Side-chain changes in a minibinder against an Alteromonas oxygenase

The target was a 2OG-Fe(II) oxygenase from Alteromonas, a member of an enzyme family that uses iron and 2-oxoglutarate. The site spanned strands, glycine-rich loops and parts of helices, offering a mixture of nonpolar side chains, exposed backbone and charged groups.

Target sequence: MIDGMNSQLSQADIKAAFDKEKKVRIKSFLTQEHAEKLLLSLTNDVSFEMALVRGGRYESISQSAWKAMDNQAKQAVNTEVMSNAAKGIGFVYGRHLVTSTERIAQMSKFYDWINSEAILQWARELSGFDDICTASVQATRYTPGQFLTRHQDVVEREQRRLAYVVNLAPQWHPDWGGLLQFYEEDGTTTESWAPEFNTLSLFDVKHIHSVSYVTPFAQQPRYALTGWFKAI

Starting binder, 74 residues: MTIEEIVSRIKEILDAPPYGIDKKALQELHDEHFDELEKYLVERGKVDKDNFEQFMRNAILNGAKEIIKDLFGL

Predicted complex (target, then binder):
């Protein structure tokens, strides 16, 4: 029994699914109370910076910095982001990095929870990566026009093992975009997962994946807590 | 190899196919000279040290030839 995780989950079924493809989608992952508290904090407490790629650099633009930009400067950023995406690289989405010094109570609690020995041991047993010892955390928010192009999460210097996404947007319709999509190297799409509320997506960092473009008609932000289980 | 020789070899690999990238050849050269390439690009303000590995892996994976050329001034 892991506090805050749904006690009705079949750990054997989850492990069997992960063993098959080194990825698993777990519906009703958290207790309802835990998931609702996290969503409330994401909507009420967290200030998201706009994370993006410019010129080969990963950048973040605070809300105040973005507001201070004139429309021509904003348009130049948007044009560069879209031009790079057309060439095969980049992203734009809302991000709040969560570390051990986090001041937002529910984000700090999630950081401690995902890094608890109970969760780290669960991840080791589920995946077979016996060397998992930490988890990184970021809160994410995708709004219309935002995306994350196809990539792998492999960073050998960080010893990443698993990527996790805890989806926290209620009532997400699949036609709104924001789908977690998986690919073969040749570009063939193999699976597409809508970010259903309180669903964990957990996968080996070697999987090629994207978050598809969030359409102009999406009616709410796509909220998640995400990161990597790591061996350092 | 000197950094100039490495960059020249990158240009040769990128220019060889009329479309796309020889991803295997480029990934192998990149992996062989990772530290030199990281230093070169970071010192010139082209990439961030913390994200270089992921950025280059994904640029190669996606065949982002023009982006790679721009990084090296090619």

The effect of every mutation was inferred from a model's assessment of the interface, so all structures and outcomes were computed rather than measured.

At the start, the binder's third helix lay across the site, touching target residues that included Tyr58, Ile89 and His151. Its second helix formed salt bridges with target Arg157, the loop between those helices met target Gly56 and Arg57, and its fourth helix rested against target Lys87. Each variant was made from the best design so far, called the template.

Phenylalanine in place of both Asn51 and Ile67 yielded a binder predicted to be looser. Position 51, in the third helix, exchanged its contact with target Tyr58 for contacts with Val53 and Phe91. Position 67, in the fourth helix, kept target Ile89 but lost Asn84 and Lys87, and binder Glu66 lost its salt bridge to that lysine. Losses at one end may have outweighed gains at the other. The template was unchanged.

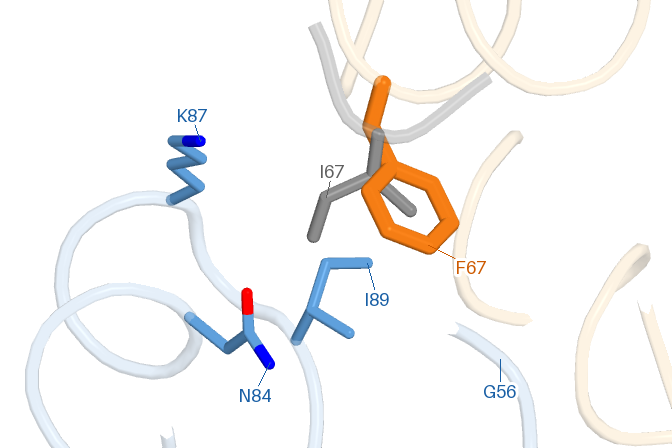
Phenylalanine (orange) in place of binder Ile67 (gray), with target Asn84, Lys87 and Ile89 (blue). Dashes in these pictures mark polar contacts in a single prediction; the discussion ignores those that don't recur across predictions.

For predicted binding, proline in place of Glu53 with serine in place of Glu66 was detrimental. Binder Glu53 had lain against target Val155 and hydrogen-bonded to the backbone of Glu156 and Arg157, while binder Glu66 had paired with target Lys87. The variant could not be placed reliably on the target and was dropped. Proline cannot reproduce those hydrogen bonds and serine carries no charge, so either could have contributed.

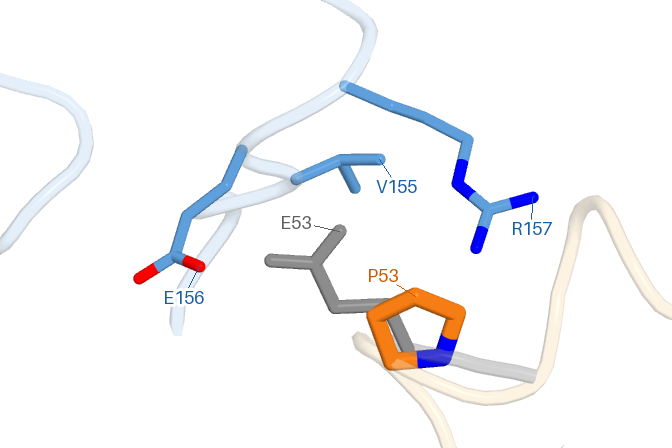
Proline in place of binder Glu53, with target Val155, Glu156 and Arg157.

With arginine in place of Phe34 and valine in place of Ile67, the modelled interaction was roughly preserved, and the template stayed. Phe34, in the second helix, had rested on target Arg157, whereas the arginine only grazed target Glu156. The shorter valine retained target Lys87 and Ile89 but not Asn84, and binder Glu66 again lost its salt bridge. These peripheral contacts appeared dispensable.

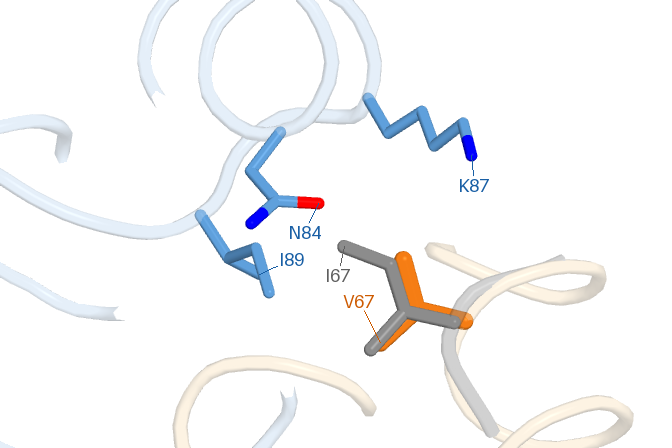
Valine in place of binder Ile67, with target Asn84, Lys87 and Ile89.

Phenylalanine in place of Asn51, together with glutamine in place of Asn58, gave a tighter binder in the prediction. Phe51 settled against target Val53, Gly56 and Phe91, a nonpolar patch suited to a ring. Midway along the third helix, Asn58 had hydrogen-bonded to the backbone of target Gln152. Glutamine, longer by a methylene group, instead bonded to target Thr149 and the backbone of Gly88, Gly90 and Arg150. Both mutations entered the template, their separate contributions unknown.

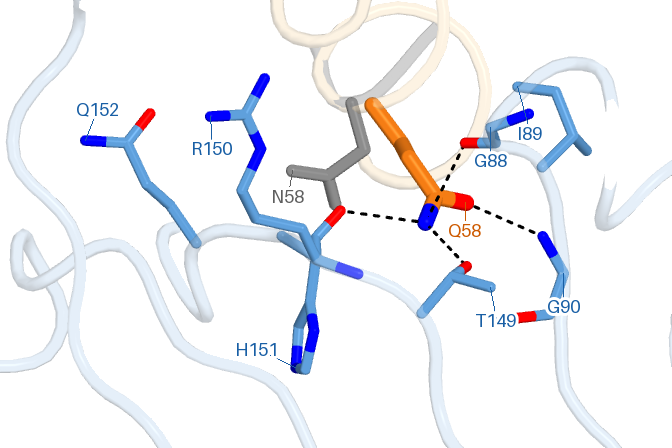
Glutamine in place of binder Asn58, with target Gly88, Gly90, Thr149, Arg150 and Gln152.

Phenylalanine in place of Asn62 was severely detrimental to computed binding and was not kept. From the third helix, the asparagine had hydrogen-bonded to target Arg150 and to the backbone of both that residue and Gly88. No dependable arrangement of the complex emerged for the variant. A bulky ring without an amide probably could not satisfy this polar spot.

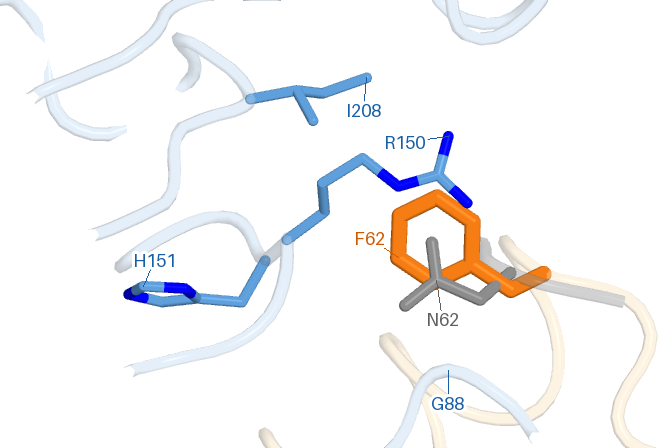
Phenylalanine in place of binder Asn62, with target Gly88, Arg150, His151 and Ile208.

In the variant with glycine in place of Glu53 and histidine in place of Asn62, the predicted interaction was greatly weakened. Histidine kept the asparagine's hydrogen bonds to target Gly88 and Arg150, but glycine lost the hold on target Val155 and Glu156. Since glycine also tends to destabilize helices, position 53 was the likelier cause, although a cost from the larger histidine could not be excluded. Neither was retained.

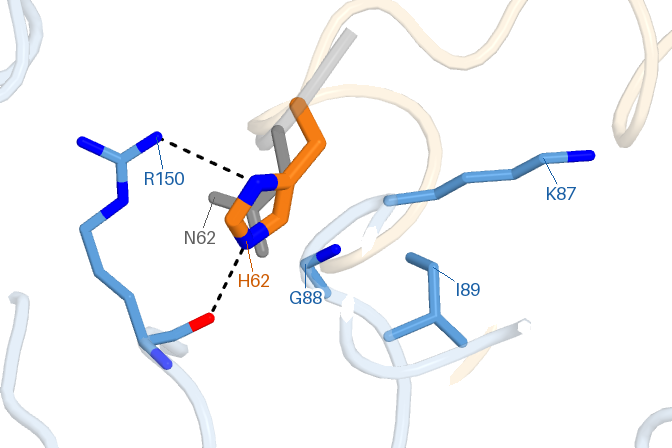
Histidine in place of binder Asn62, with target Gly88 and Arg150.

Glutamate in place of Asp48 and arginine in place of Glu53 produced a binder expected to be looser, leaving the template as it was. In the binder's loop, Glu48 matched the aspartate's contacts with target Gly56 and Arg57. Arg53, however, only brushed target Glu156, giving up the backbone hydrogen bond there. Binder Arg57 gained a salt bridge to target Glu156, while binder Glu38 lost its own to target Arg157. The charge reversal seemed the more probable source of harm.

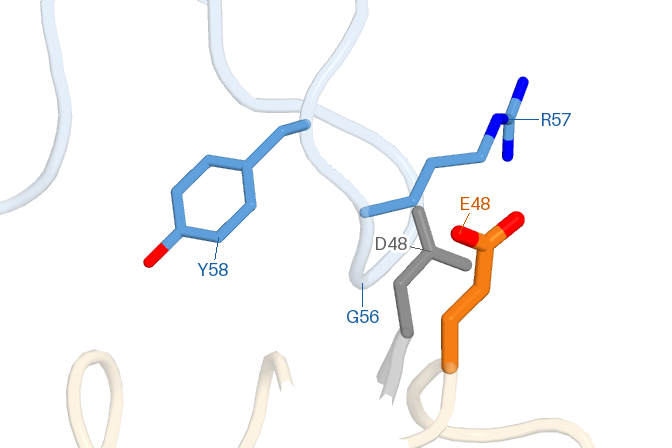
Glutamate in place of binder Asp48, with target Gly56, Arg57 and Tyr58.

For modelled binding, leucine in place of Asp48 with alanine in place of Lys49 was unfavorable, and both were set aside. Leu48 kept the contacts with target Gly56 and Arg57, and position 49 remained at the fringe of target Arg157, so the direct contacts did not explain the result. Binder Phe51 lost touch with target Phe91, as in the preceding variant, suggesting that loop changes could disturb the adjoining helix.

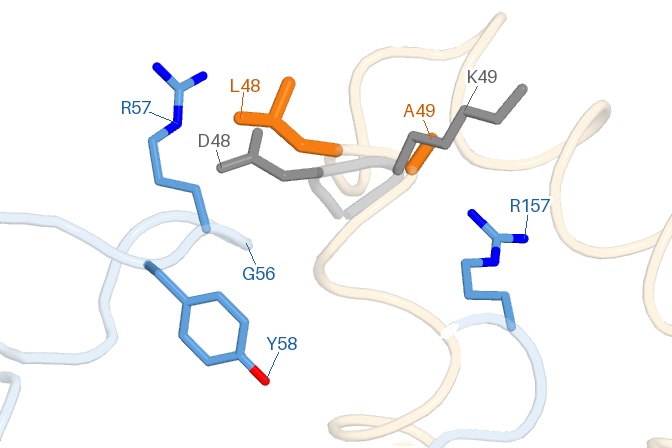
Leucine and alanine in place of binder Asp48 and Lys49, with target Gly56, Arg57, Tyr58 and Arg157.

With glutamine in place of both Leu61 and Ala64, the computed interaction was much weaker. Leu61, in the third helix, had lain against target His151 and Ile208; glutamine lost the histidine and hydrogen-bonded to target Gln152. In the following loop, Gln64 added a bond to the backbone of target Lys87, while binder Ile67 lost target Ile89. New hydrogen bonds apparently did not repay the lost packing, and the variant was discarded.

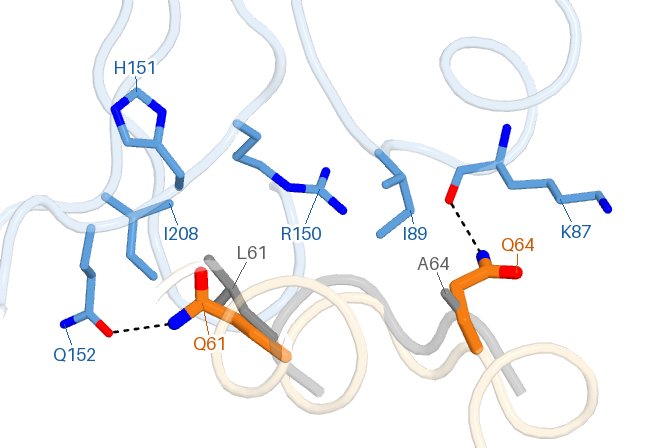
Glutamine in place of binder Leu61 and Ala64, with target Lys87, Ile89, His151, Gln152 and Ile208.

Asparagine in place of Asp48 and tryptophan in place of Gln54 yielded a binder predicted to be tighter. Gln54, in the third helix, had touched target Val155; the broad indole also reached Phe91 and His151, plausibly burying more aromatic surface. Asn48 traded a backbone hydrogen bond with target Gly56 for a bond to the backbone of target Tyr58. Either mutation could have helped, and the variant became the template.

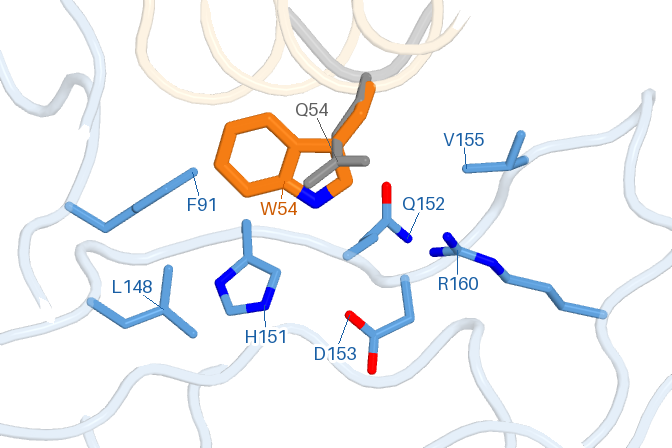
Tryptophan in place of binder Gln54, with target Phe91, His151 and Val155.

Glutamine in place of Phe51, combined with leucine in place of Trp54, was highly detrimental to predicted binding. Phe51 had spread across target Val53, Gly56, Arg57, Tyr58 and Phe91, of which glutamine kept only Tyr58. Leucine touched target Tyr58, Asp153 and Val155 but missed Phe91 and His151. Neither position now covered target Phe91, which may explain the size of the loss. The template kept both rings.

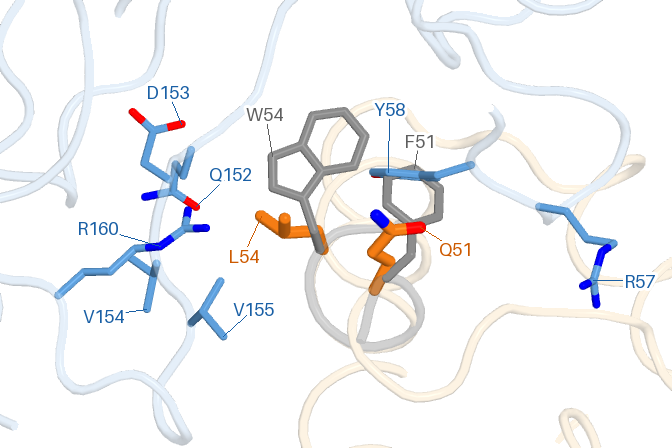
Glutamine and leucine in place of binder Phe51 and Trp54, with target Tyr58, Asp153 and Val155.

In the variant with tyrosine in place of Asn48 and glutamine in place of Leu61, the modelled interaction was sharply weakened, and neither was adopted. Tyrosine lost the packing and hydrogen bond with target Tyr58. Gln61 again lost target His151, and neighboring binder Asn62 lost a hydrogen bond to target Arg150. Both variants containing Gln61 had fared badly, implying a preference for leucine, although neither isolated it.

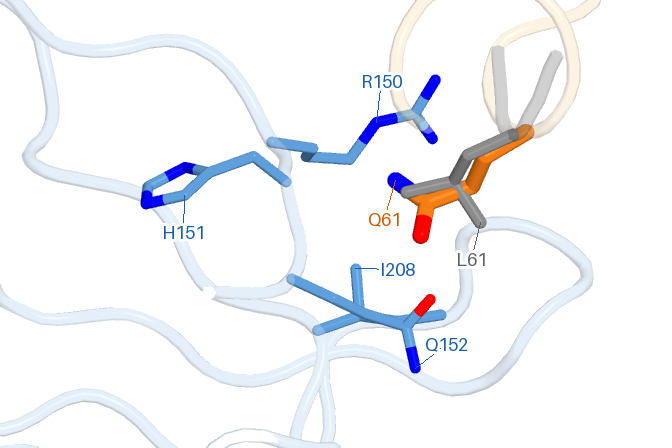
Glutamine in place of binder Leu61, with target Arg150, His151 and Ile208.

Lysine in place of Glu38 gave a binder computed to be about equivalent to the template, which was retained. The salt bridge from this second-helix position to target Arg157 disappeared, and lysine found no lasting partner. Exposed salt bridges often contribute little because water competes for both charges. A new hydrogen bond from binder Arg57 to target Gln152 may also have compensated.

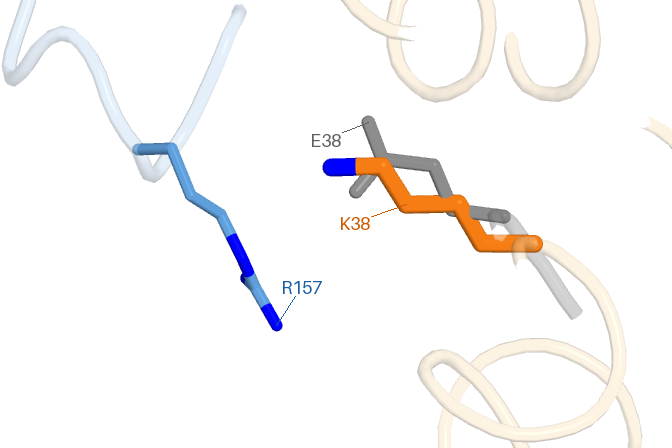
Lysine in place of binder Glu38, with target Arg157.

For predicted binding, leucine in place of Phe34 with phenylalanine in place of Ile67 was beneficial, and both joined the template. Leucine maintained the contact with target Arg157. Phe67 gave up target Lys87 but kept Ile89 and reached Gly55 and Asn84. In the first variant, the same ring had contacted only target Ile89, so its value may have depended on the surrounding interface, though Leu34 could also have supplied the gain.

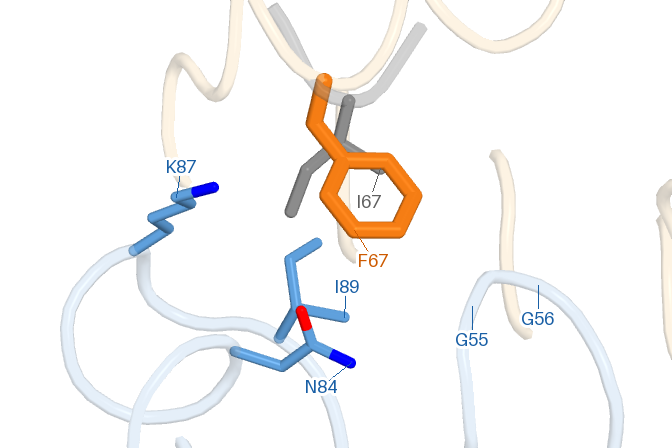
Phenylalanine in place of binder Ile67, with target Gly55, Asn84, Lys87 and Ile89.

With isoleucine in place of Phe55, the computed interaction was strengthened, and the mutation was carried forward. This third-helix phenylalanine had pressed against target Val53, Gly56 and Ile89, which isoleucine merely skimmed, so its own contacts did not explain the gain. Elsewhere, binder Phe67 reached target Gly56 and binder Asp50 paired with target Arg157, although binder Trp54 and Gln58 shed some contacts. The smaller side chain may have let its neighbors settle more favorably.

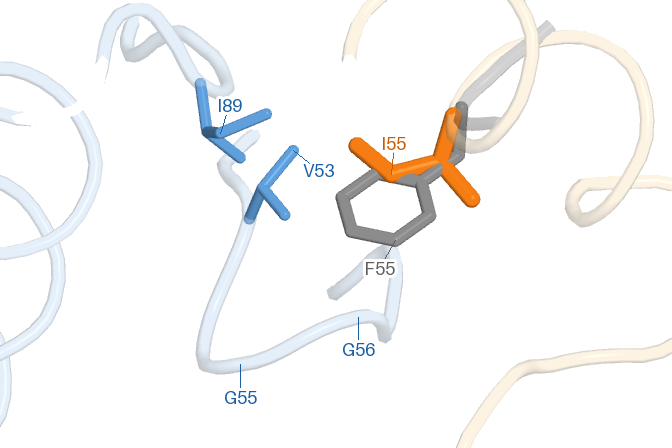
Isoleucine in place of binder Phe55, with target Val53, Gly56 and Ile89.

Valine in place of Ile55 and aspartate in place of Leu71 yielded a far looser binder in the model and were rejected. Valine lost a faint contact with target Val53, and position 71, in the fourth helix, lost an equally faint one with target Gly56. Such small changes hardly accounted for the outcome. A charge replacing leucine may have upset the binder's own packing, or valine may have been too small.

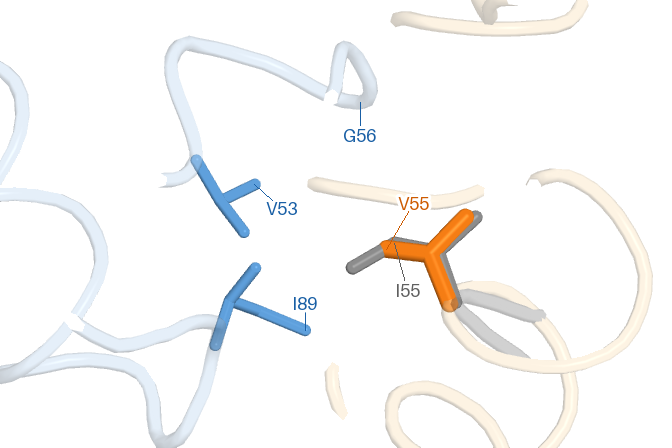
Valine in place of binder Ile55, with target Val53, Gly56 and Ile89.

Glutamate in place of the binder's Arg57 was detrimental to expected binding. The arginine had extended from the third helix to lie against target Val154 and hydrogen-bond to its backbone. Glutamate made no persistent contact, and binder Asp50 lost its salt bridge to target Arg157. A carboxylate cannot donate a hydrogen bond and might also have been repelled by target Glu156. Arginine remained in the template.

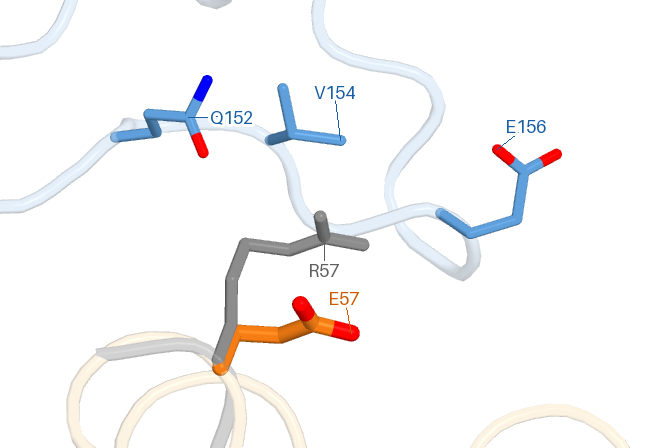
Glutamate in place of binder Arg57, with target Gln152, Val154 and Glu156.

With isoleucine in place of Ala64, the predicted interaction was weakened, and alanine was kept. The larger loop residue touched target Lys87 in addition to Ile89, but binder Gln58 lost its hydrogen bond to the backbone of target Gly88. Added bulk may have displaced this target loop, an interpretation also consistent with the earlier variant containing Gln64.

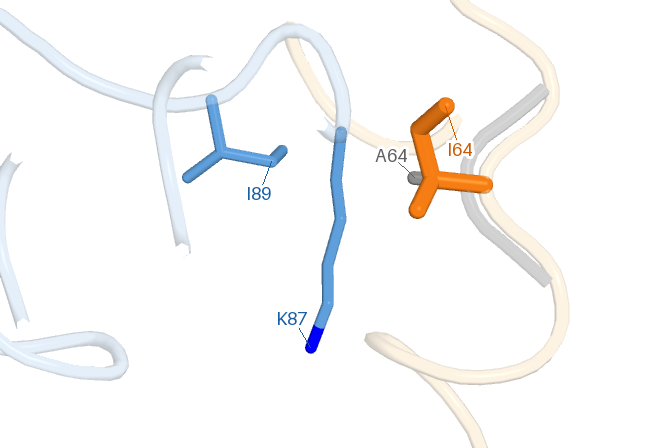
Isoleucine in place of binder Ala64, with target Lys87 and Ile89.

The best design overall was the template established by isoleucine in place of Phe55, which also carried Leu34, Asn48, Phe51, Trp54, Gln58 and Phe67. Its interface was modelled with confidence, and it was predicted to bind far better than the starting design.

Final sequence: MTIEEIVSRIKEILDAPPYGIDKKALQELHDEHLDELEKYLVERGKVNKDFFEWIMRQAILNGAKEFIKDLFGL

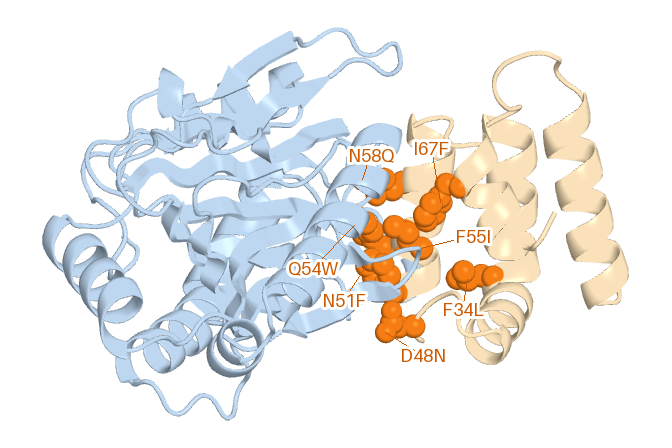
The final complex, with the target in pale blue, the binder in pale orange and side chains that differ from the start as orange spheres.

The predictions favored an interface carried by the binder's third helix. They preferred aromatic side chains at binder positions 51 and 54, over target Phe91 and its neighbors, and leucine at 61, against target His151 and Ile208. The amides of binder Gln58 and Asn62 suited the exposed backbone around target Gly88 and Arg150, while binder Glu53 and Arg57 held the backbone of target Glu156 and Val154. On the flanks, the favored design placed Asn48 by target Tyr58 and Phe67 by target Gly55 and Ile89. Many of these preferences rested on paired mutations, whereas those for Ile55 over phenylalanine and Ala64 over isoleucine were isolated.

The predictions argued against phenylalanine at binder position 62, a negative charge at 57 and extra bulk at 64. Less directly, they disfavored replacing Glu53, removing the rings at 51 and 54, or putting polar residues in place of Leu61 and Leu71. Binder positions 34 and 38 tolerated change. Overall, they favored nonpolar cover for the target's aromatic patch and hydrogen bonds to its loop backbone, with neighboring side chains small enough to leave room for both.